Designing a minibinder for a DUF4259 protein from Maritimibacter

How can a small helical protein grip a surface crowded with negative charge? This site on the DUF4259 domain-containing protein from Maritimibacter mixes aspartates and glutamates with a few nonpolar and aromatic side chains. Carboxylates are well solvated, so a binder that covers them must make up for the water it displaces.

Target sequence: MGASGANLFEDDASMDWLEGYRASGAGAVASALDTAAGTPVTDYLDMDQGAAARAAAEVVAVAHGAFPSGMSQDRLDLLNAHGSDVRAMDSIKSRATSALDRLISENSELHEVWMDSDAQSDWVAAMNDLRRRLG

Starting binder, 75 residues: SIFFSREARKLLKELVKLVIRQGLAGSLSEREVRRKLRKAVVRLKEENPGLSDEEIIRILIRRAERGADFSPYLQ

Structure prediction before any mutation:
């Protein structure tokens, strides 16, 4: 059974975003979530935008103590680098859920790539787990 | 990996712009060209496992620079 958070760190676009988030602060979370949620399904949400939104939603879940199974402490520390600031943002969990719903809908490059792969069931499980952790 | 590296993503963006600028994509939108070329690179990687994604995209850039027929890649 694949750990729900494990594929996050196999994705260069997600890792690129996480380094920017660590360096710049919690504002990156709101920006990534709002970009995805604000992209109508008639427009294409590109890979970088989708990966940022997925990683930002994981940051929100971790900031609220909802940890994915099997994730190392170093990785949790990265996700939670600005955890208190993230928790303080208005409606951040519902904004994360909205962004998640958008990135797994049509016209989402990240979703298309996973669903076209042999790992599609792992992706679906990871997104279902993330939704549950966001609450 | 099913994901393109940072370098491969940059090269793909360059290829998309070049294909459009050269008139090789007909009436397809930038979004459609990007999607189709991404899928073409995946197929070419499967057919040529000894080449990296970056090498495949660079080959396609050179073909676009020469004005080659891109219809096989835009299916």
């Amino acid at each position: 059974m694949g750990a729900s958070g494990a594929n996050l760190f196999e994705d260069d676009a997600s890792m690129d975003w996480l380094e920017g988030y660590r360096a710049s602060g919690a504002g990156a979370v709101a920006s990534a979530l709002d970009t995805a949620a604000g992209t109508p399904v008639t427009d294409y949400l590109d890979m970088d935008q989708g990966a940022a939104a997925r990683a930002a939603a994981e940051v929100v879940a971790v900031a609220h103590g909802a940890f994915p199974s099997g994730m190392s402490q170093d990785r949790l520390d990265l996700l939670n680098a600005h955890g208190s600031d993230v928790r303080a943002m208005d409606s951040i969990k519902s904004r994360a859920t909205s962004a998640l719903d958008r990135l797994i809908s049509e016209n989402s490059e990240l979703h298309e790539v996973w669903m076209d792969s042999d790992a599609q069931s792992d992706w679906v499980a990871a997104m279902n787990d993330l939704r549950r952790r966001l609450g | 990996s099913i994901f393109f590296s940072r370098e491969a993503r940059k090269l793909l963006k360059e290829l998309v712009k070049l294909v459009i600028r050269q008139g090789l994509a007909g009436s397809l939108s930038e979004r459609e060209v990007r999607r189709k070329l991404r899928k073409a690179v995946v197929r070419l990687k499967e057919e040529n496992p000894g080449l990296s994604d970056e090498e495949i995209i660079r080959i396609l850039i050179r073909r676009a620079e020469r004005g080659a027929d891109f219809s096989p890649y835009l299916q």

At the outset, Ile2 and Phe3 in the binder's opening loop lie against the target's Val113 and Trp114, while basic residues on binder helices 1 and 2 face the acidic surface. All structures and outcomes here are computed rather than measured, and real binding may differ. Each candidate is compared with the parent sequence, the best design up to that point, and mutations always refer to the binder.

1. What happens when R31D, R35T and R38K are made together on helix 2? Predicted affinity falls sharply. In the parent sequence, Arg31 hydrogen-bonds to the target's Thr42 backbone, Arg35 pairs with target Glu112, and Arg38 engages target Tyr44, Glu109, Glu112 and Val113. The candidate cannot be placed reliably on the target. Removing positive charge and adding a carboxylate near an acidic surface is a likely cause, though no single mutation can be blamed.

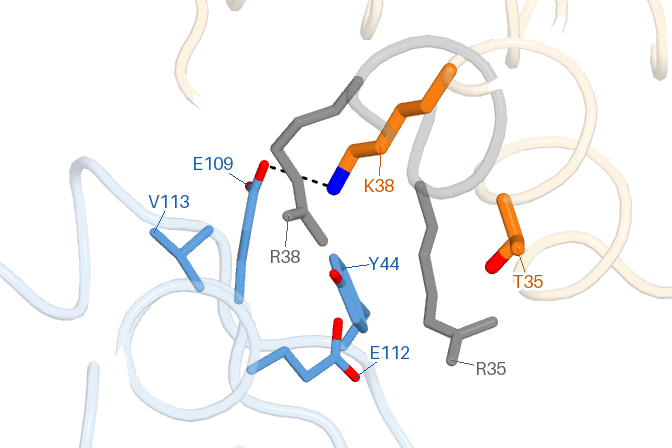
R38K and R35T near target Tyr44, Glu109, Glu112 and Val113, with old side chains gray, new ones orange and target residues blue. Here and below, any dashes link polar atoms that lie close in one sampled model; the text follows the consensus of the predictions, so the two can differ.

2. What do the helix 2 mutations R31Y and R34Y do? The pair is predicted to be helpful and joins the parent sequence. Both tyrosines lie against target Tyr44, as the arginines did. Tyr31 gives up the bond to target Thr42, while Tyr34 gains contact and a hydrogen bond with target Glu109. Elsewhere, binder Arg6 gains target Asp12 and binder Arg9 loses target Asp16. The rings may suit an aromatic neighbor while still offering a polar hydroxyl.

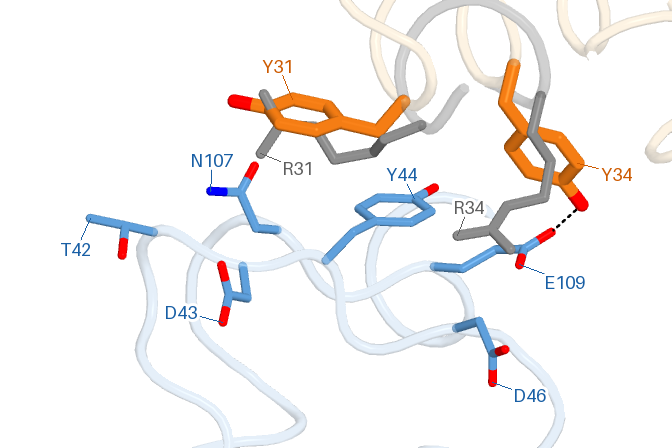
R31Y and R34Y among target Thr42, Tyr44, Asn107 and Glu109.

3. How does R38H fare on helix 2? It is predicted to be very harmful. Arg38 forms salt bridges with target Glu109 and Glu112, hydrogen-bonds to target Tyr44 and rests against target Val113. With histidine, no dependable binding arrangement emerges. Being shorter and mostly neutral, it probably cannot tie these partners together.

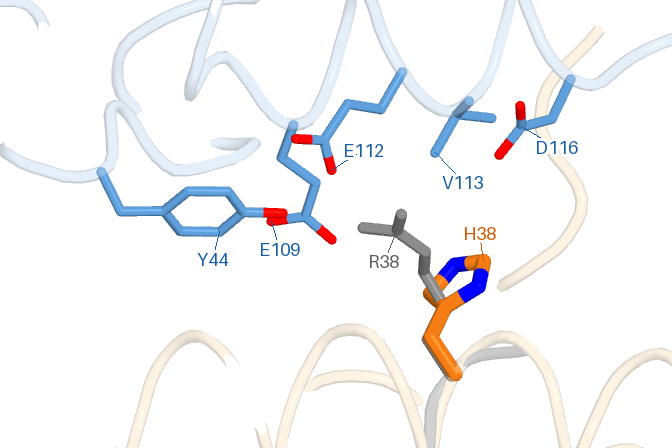
R38H laid onto the parent's pose, with target Tyr44, Glu109, Glu112 and Val113.

4. What follows from F3N in the opening loop and R9N on helix 1? Predicted affinity falls. Phe3 normally nestles among target Met47, Leu110, Val113 and Trp114, and Arg9 pairs with target Asp48. The candidate docks differently, with Asn3 grazing target Tyr44 and Asp46, and Asn9 hydrogen-bonding to that tyrosine. Losing the hydrophobic ring, the charge or both could be responsible.

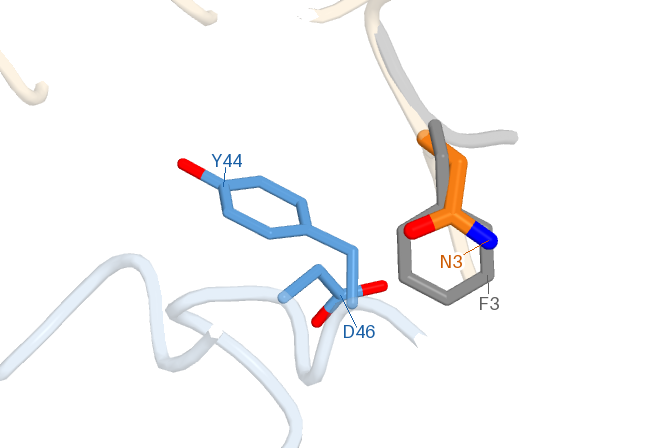
F3N near target Tyr44 and Asp46, with the old binder laid onto the new pose.

5. What is the effect of R38M? Predicted affinity drops steeply, and the binder's placement becomes uncertain. Methionine is long and flexible, but it cannot reproduce arginine's salt bridges to target Glu109 and Glu112. Taken with candidate 3, this suggests that the position depends on the charged guanidinium tip.

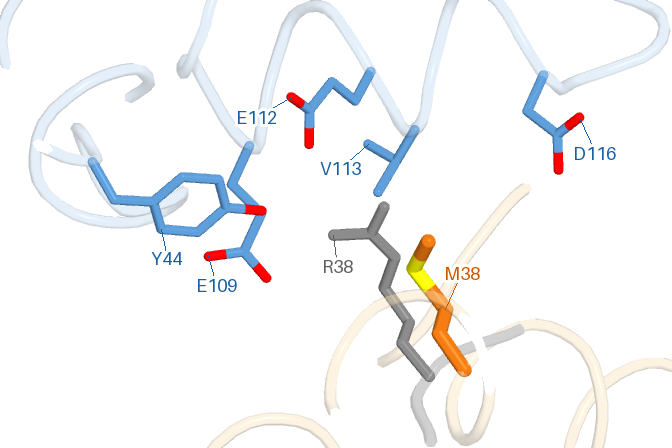
R38M beside target Tyr44, Glu109, Glu112 and Val113.

6. What if Y31R restores the starting residue at position 31? The reversal is predicted to be harmful. Arg31 still lies against target Tyr44 and even adds a hydrogen bond to its backbone, so the contacts alone do not explain the loss. An aromatic ring may simply fit better. This comparison isolates a benefit of Tyr31 when the binder also carries Tyr34.

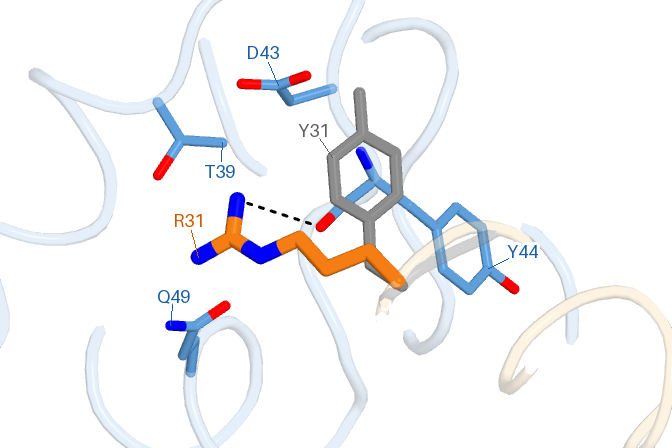
Y31R near target Asp43, Tyr44 and Gln49, with the old binder laid onto the new pose.

7. How do F3I, Y34V and R35Y act in combination? They are predicted to be strongly harmful, leaving no trustworthy model of the complex. In the parent sequence, Phe3 occupies the target's nonpolar patch, Tyr34 bonds to target Glu109, and Arg35 engages target Asn107 and Glu112. Smaller branched side chains and a lost charge could weaken any of these, and their effects cannot be separated.

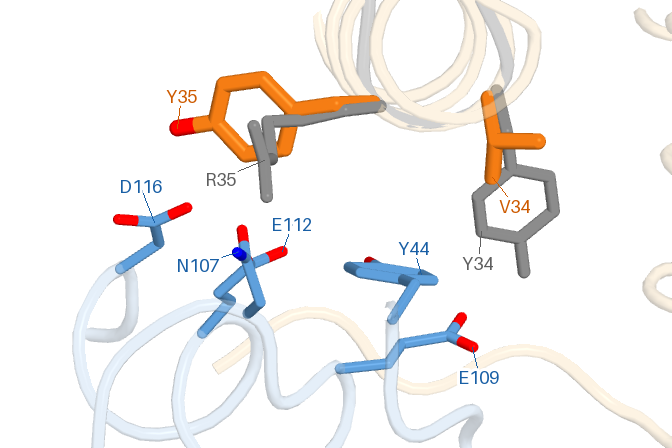
R35Y and Y34V laid onto the parent's pose, with target Tyr44, Asn107, Glu109 and Glu112.

8. What comes of K39R, which exchanges one basic residue for another on helix 2? Predicted affinity rises, and Arg39 is carried forward. Lys39 only brushes target Asp116, whereas arginine forms a salt bridge with it. Binder Arg35 also settles against target Glu112. Since the charge is unchanged, the gain probably reflects arginine's longer reach and broader hydrogen-bonding group.

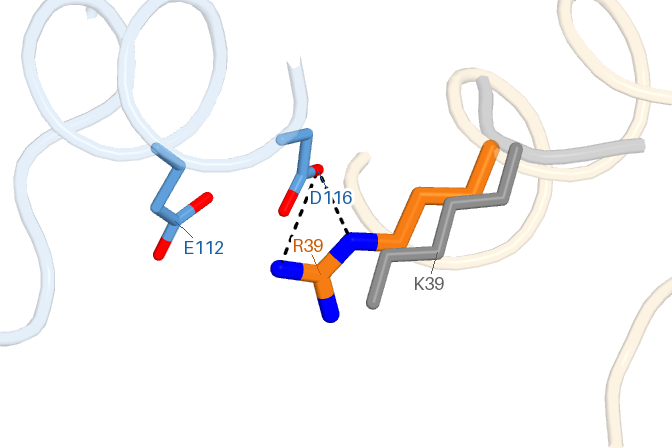
K39R with target Glu112 and Asp116.

9. How does the binder respond to R9K with Y31E? Its predicted affinity falls a long way. Arg9 contacts target Met47 and pairs with target Asp48, but Lys9 scarcely reaches that aspartate. Glu31 stays against target Tyr44, yet replaces a ring with a negative charge in an acidic neighborhood. Both mutations plausibly contribute.

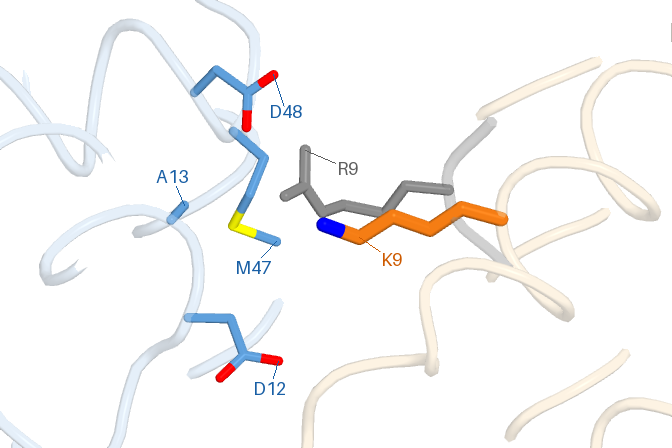
R9K among target Asp12, Ala13, Met47 and Asp48.

10. What results from combining R6P, R9K and Y31F? The set is predicted to be very harmful. On helix 1, Arg6 has a salt bridge to target Asp16, while Pro6 makes no lasting contact. The binder docks another way, with Phe31 in the nonpolar patch that its Phe3 ordinarily fills and Lys9 pairing with target Glu112. Proline may also disturb the helix, and the rearrangement says little about Phe31 in the original pose.

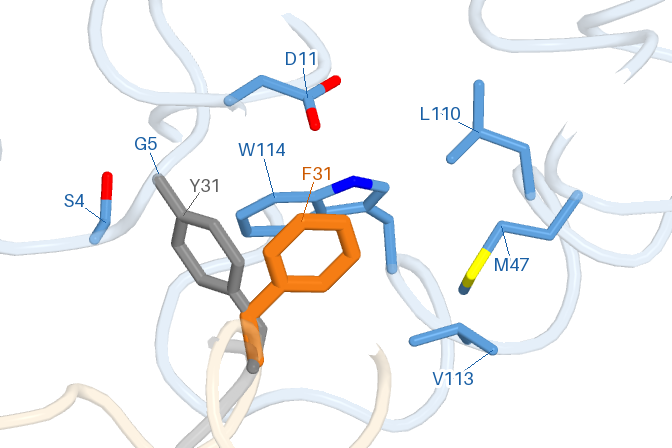
Y31F near target Met47, Leu110, Val113 and Trp114, with the old binder laid onto the new pose.

11. What about S5K in the opening loop, L18V on helix 1 and R62E on helix 3? Together they are predicted to be helpful, and all enter the parent sequence. Lys5 only skims target Asp12, as serine did, and positions 18 and 62 have no persistent target contact before or after. Binder Arg9 gains a salt bridge to target Asp12, which suggests an indirect benefit that cannot be assigned to one mutation.

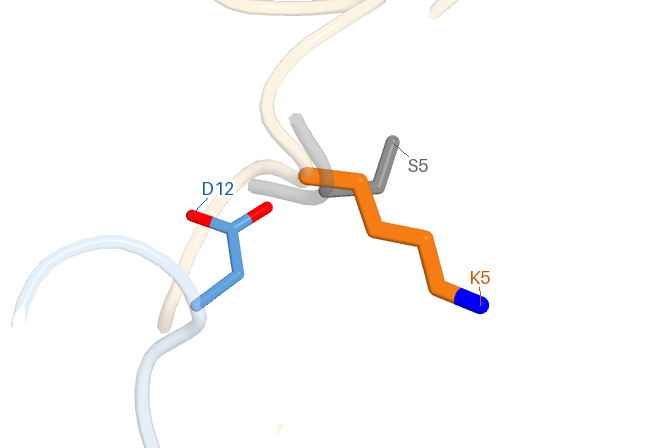
S5K beside target Asp12.

12. What does I2Q do to the opening loop? Predicted affinity falls sharply. Ile2 sits against target Val113, Trp114 and Ser117. With glutamine the binder adopts another pose, in which this residue makes a backbone hydrogen bond with target Asp46. A polar amide is probably a poor cover for the nonpolar surface that isoleucine shields.

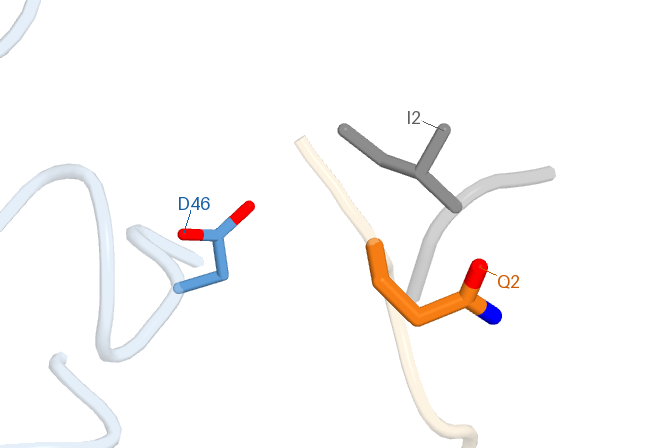
I2Q near target Asp46, with the old binder laid onto the new pose.

13. How does a candidate carrying R6Y and Y34H compare? Its predicted affinity is much lower. His34 preserves tyrosine's contacts with target Tyr44 and Glu109, but Tyr6 loses the salt bridge to target Asp16 and the backbone hydrogen bond with target Asp12. Binder Lys5 and Arg9 pick up those acids, while Ile2 and Phe3 lose some packing. The contacts point toward position 6, although His34 may share the cost.

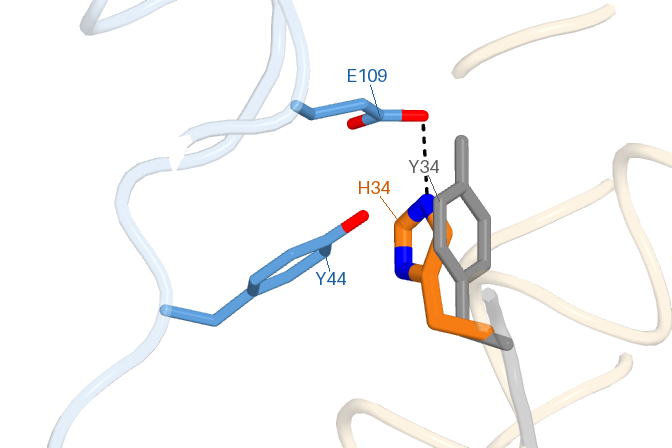
Y34H with target Tyr44 and Glu109.

14. What does the charge reversal R58E on helix 3 bring? It is predicted to be harmless but no improvement, so the parent sequence stays. Neither side chain makes sustained contact with the target, which suggests that charge matters less away from the interface.

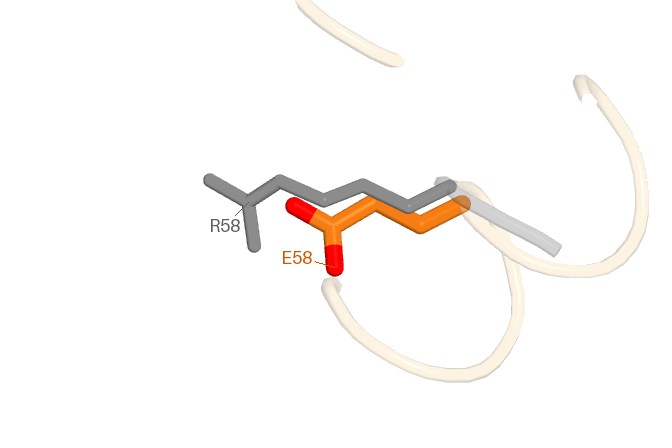
R58E, with no target residue near enough to draw.

15. What happens with R39H on helix 2? The mutation is predicted to be severely harmful. His39 still reaches target Asp116, but through a hydrogen bond in place of a salt bridge, and a new pairing of binder Lys13 with target Asp46 does not compensate. Alongside the lysine comparison, this implies that position 39 needs both charge and reach.

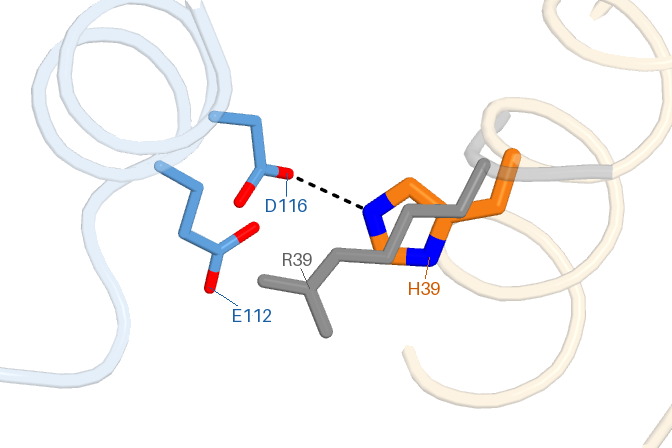
R39H with target Glu112 and Asp116.

16. Where do Y31L and R39N take the design? Predicted affinity drops markedly. Leu31 retains contact with target Tyr44 but loses the one Tyr31 makes with target Asp43, and Asn39 hardly reaches target Asp116. The missing salt bridge fits the other results at position 39, though removing the ring may also matter.

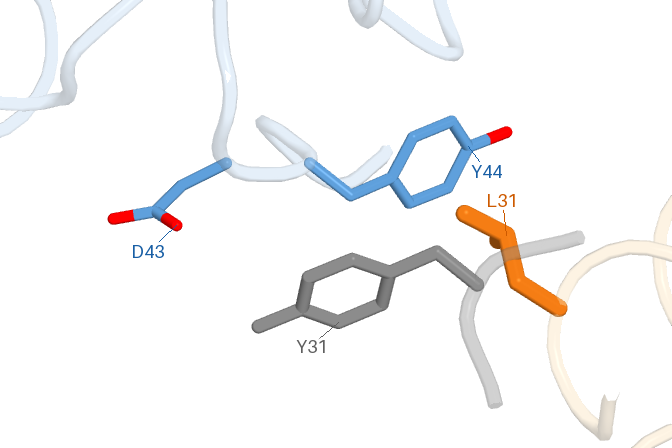
Y31L beside target Asp43 and Tyr44.

17. What is the outcome of the loop mutations F4M and A68E? Predicted affinity rises, and both are kept. Phe4 has only a glancing contact with target Asp12, and Met4 has no regular partner on the target. Nor does position 68, as either alanine or glutamate. Binder Tyr31 loses its contact with target Asp43. These changes leave the gain unexplained.

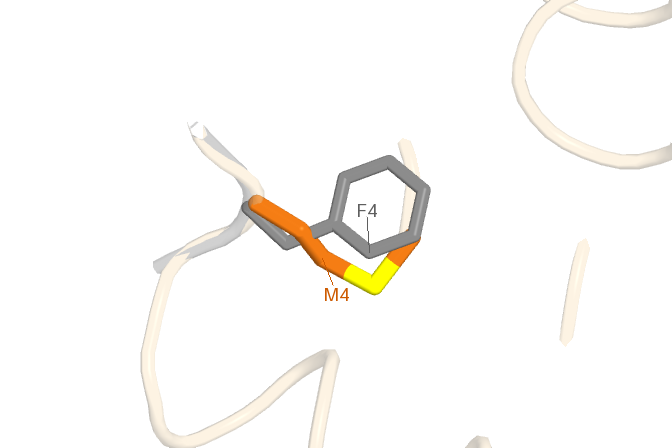
F4M, with no target residue close enough to show.

18. How does I2L behave alongside Y34M? The pair is predicted to be highly harmful. Leu2 holds on to target Trp114 but loses target Val113 and Ser117. Met34 remains against target Tyr44 but loses target Glu109, having no hydroxyl to donate a hydrogen bond. Altered shape in the loop and lost polar bonding on helix 2 are both plausible causes.

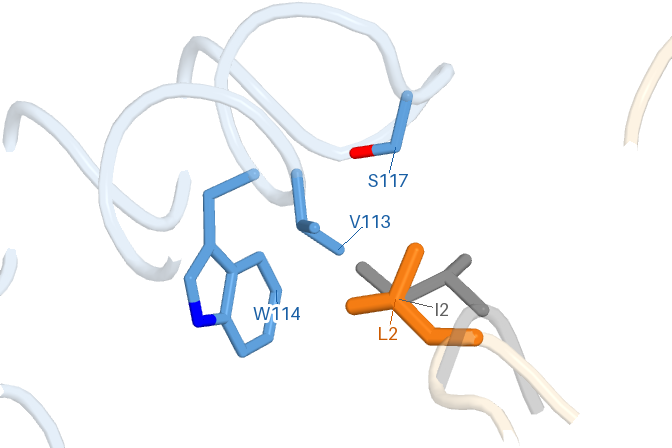
I2L near target Val113, Trp114 and Ser117.

19. What if I2L is paired with R39K? Predicted affinity falls steeply. The pose shifts, with Leu2 keeping isoleucine's target partners and Lys39 losing the salt bridge to target Asp116. Undoing candidate 8 probably accounts for some of the loss. Leucine's different branching may add to it, but I2L is never tested alone.

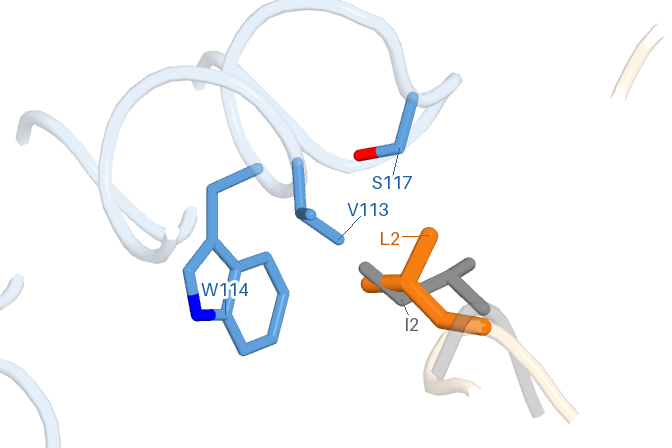
I2L in this candidate, with target Val113, Trp114 and Ser117.

The best design is candidate 17, which carries F4M, S5K, L18V, R31Y, R34Y, K39R, R62E and A68E. Its predicted affinity is far above that of the starting binder, and its interface is modelled with confidence.

Final sequence: SIFMKREARKLLKELVKVVIRQGLAGSLSEYEVYRKLRRAVVRLKEENPGLSDEEIIRILIERAERGEDFSPYLQ

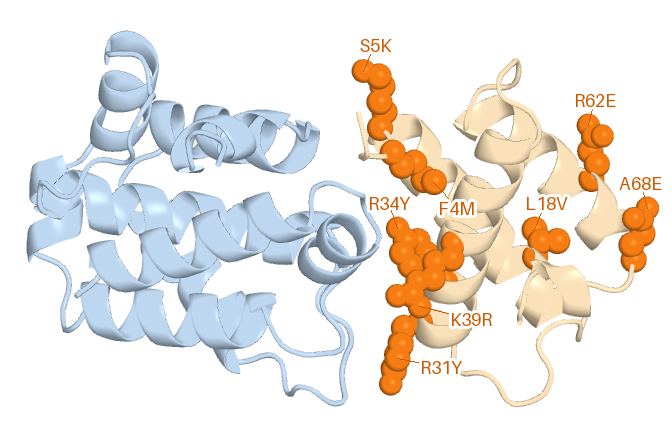
The final complex, with the target pale blue, the binder pale orange and side chains that differ from the start as orange spheres.

What does this target want from a binder? The predictions favor a hydrophobic anchor flanked by arginines. Binder Ile2 and Phe3 cover the patch formed by target Met47, Leu110, Val113 and Trp114. On helix 2, Arg38 spans target Glu109 and Glu112, Arg39 reaches target Asp116, and Arg35 engages target Asn107 and Glu112. Binder Tyr31 and Tyr34 lie against target Tyr44, with Tyr34 also bonding to target Glu109. On helix 1, Arg6 and Arg9 meet target Asp12, Asp16 and Asp48. Single mutations support the choices at positions 2, 31, 38 and 39, while the others rest on contacts and combined mutations.

The predictions disfavor polar residues in the anchor and shorter or neutral replacements for the salt-bridging arginines, with even lysine falling short at position 39. Candidates with an acid at position 31 fare badly, though always with other mutations present, whereas glutamate is tolerated away from the interface at positions 58, 62 and 68.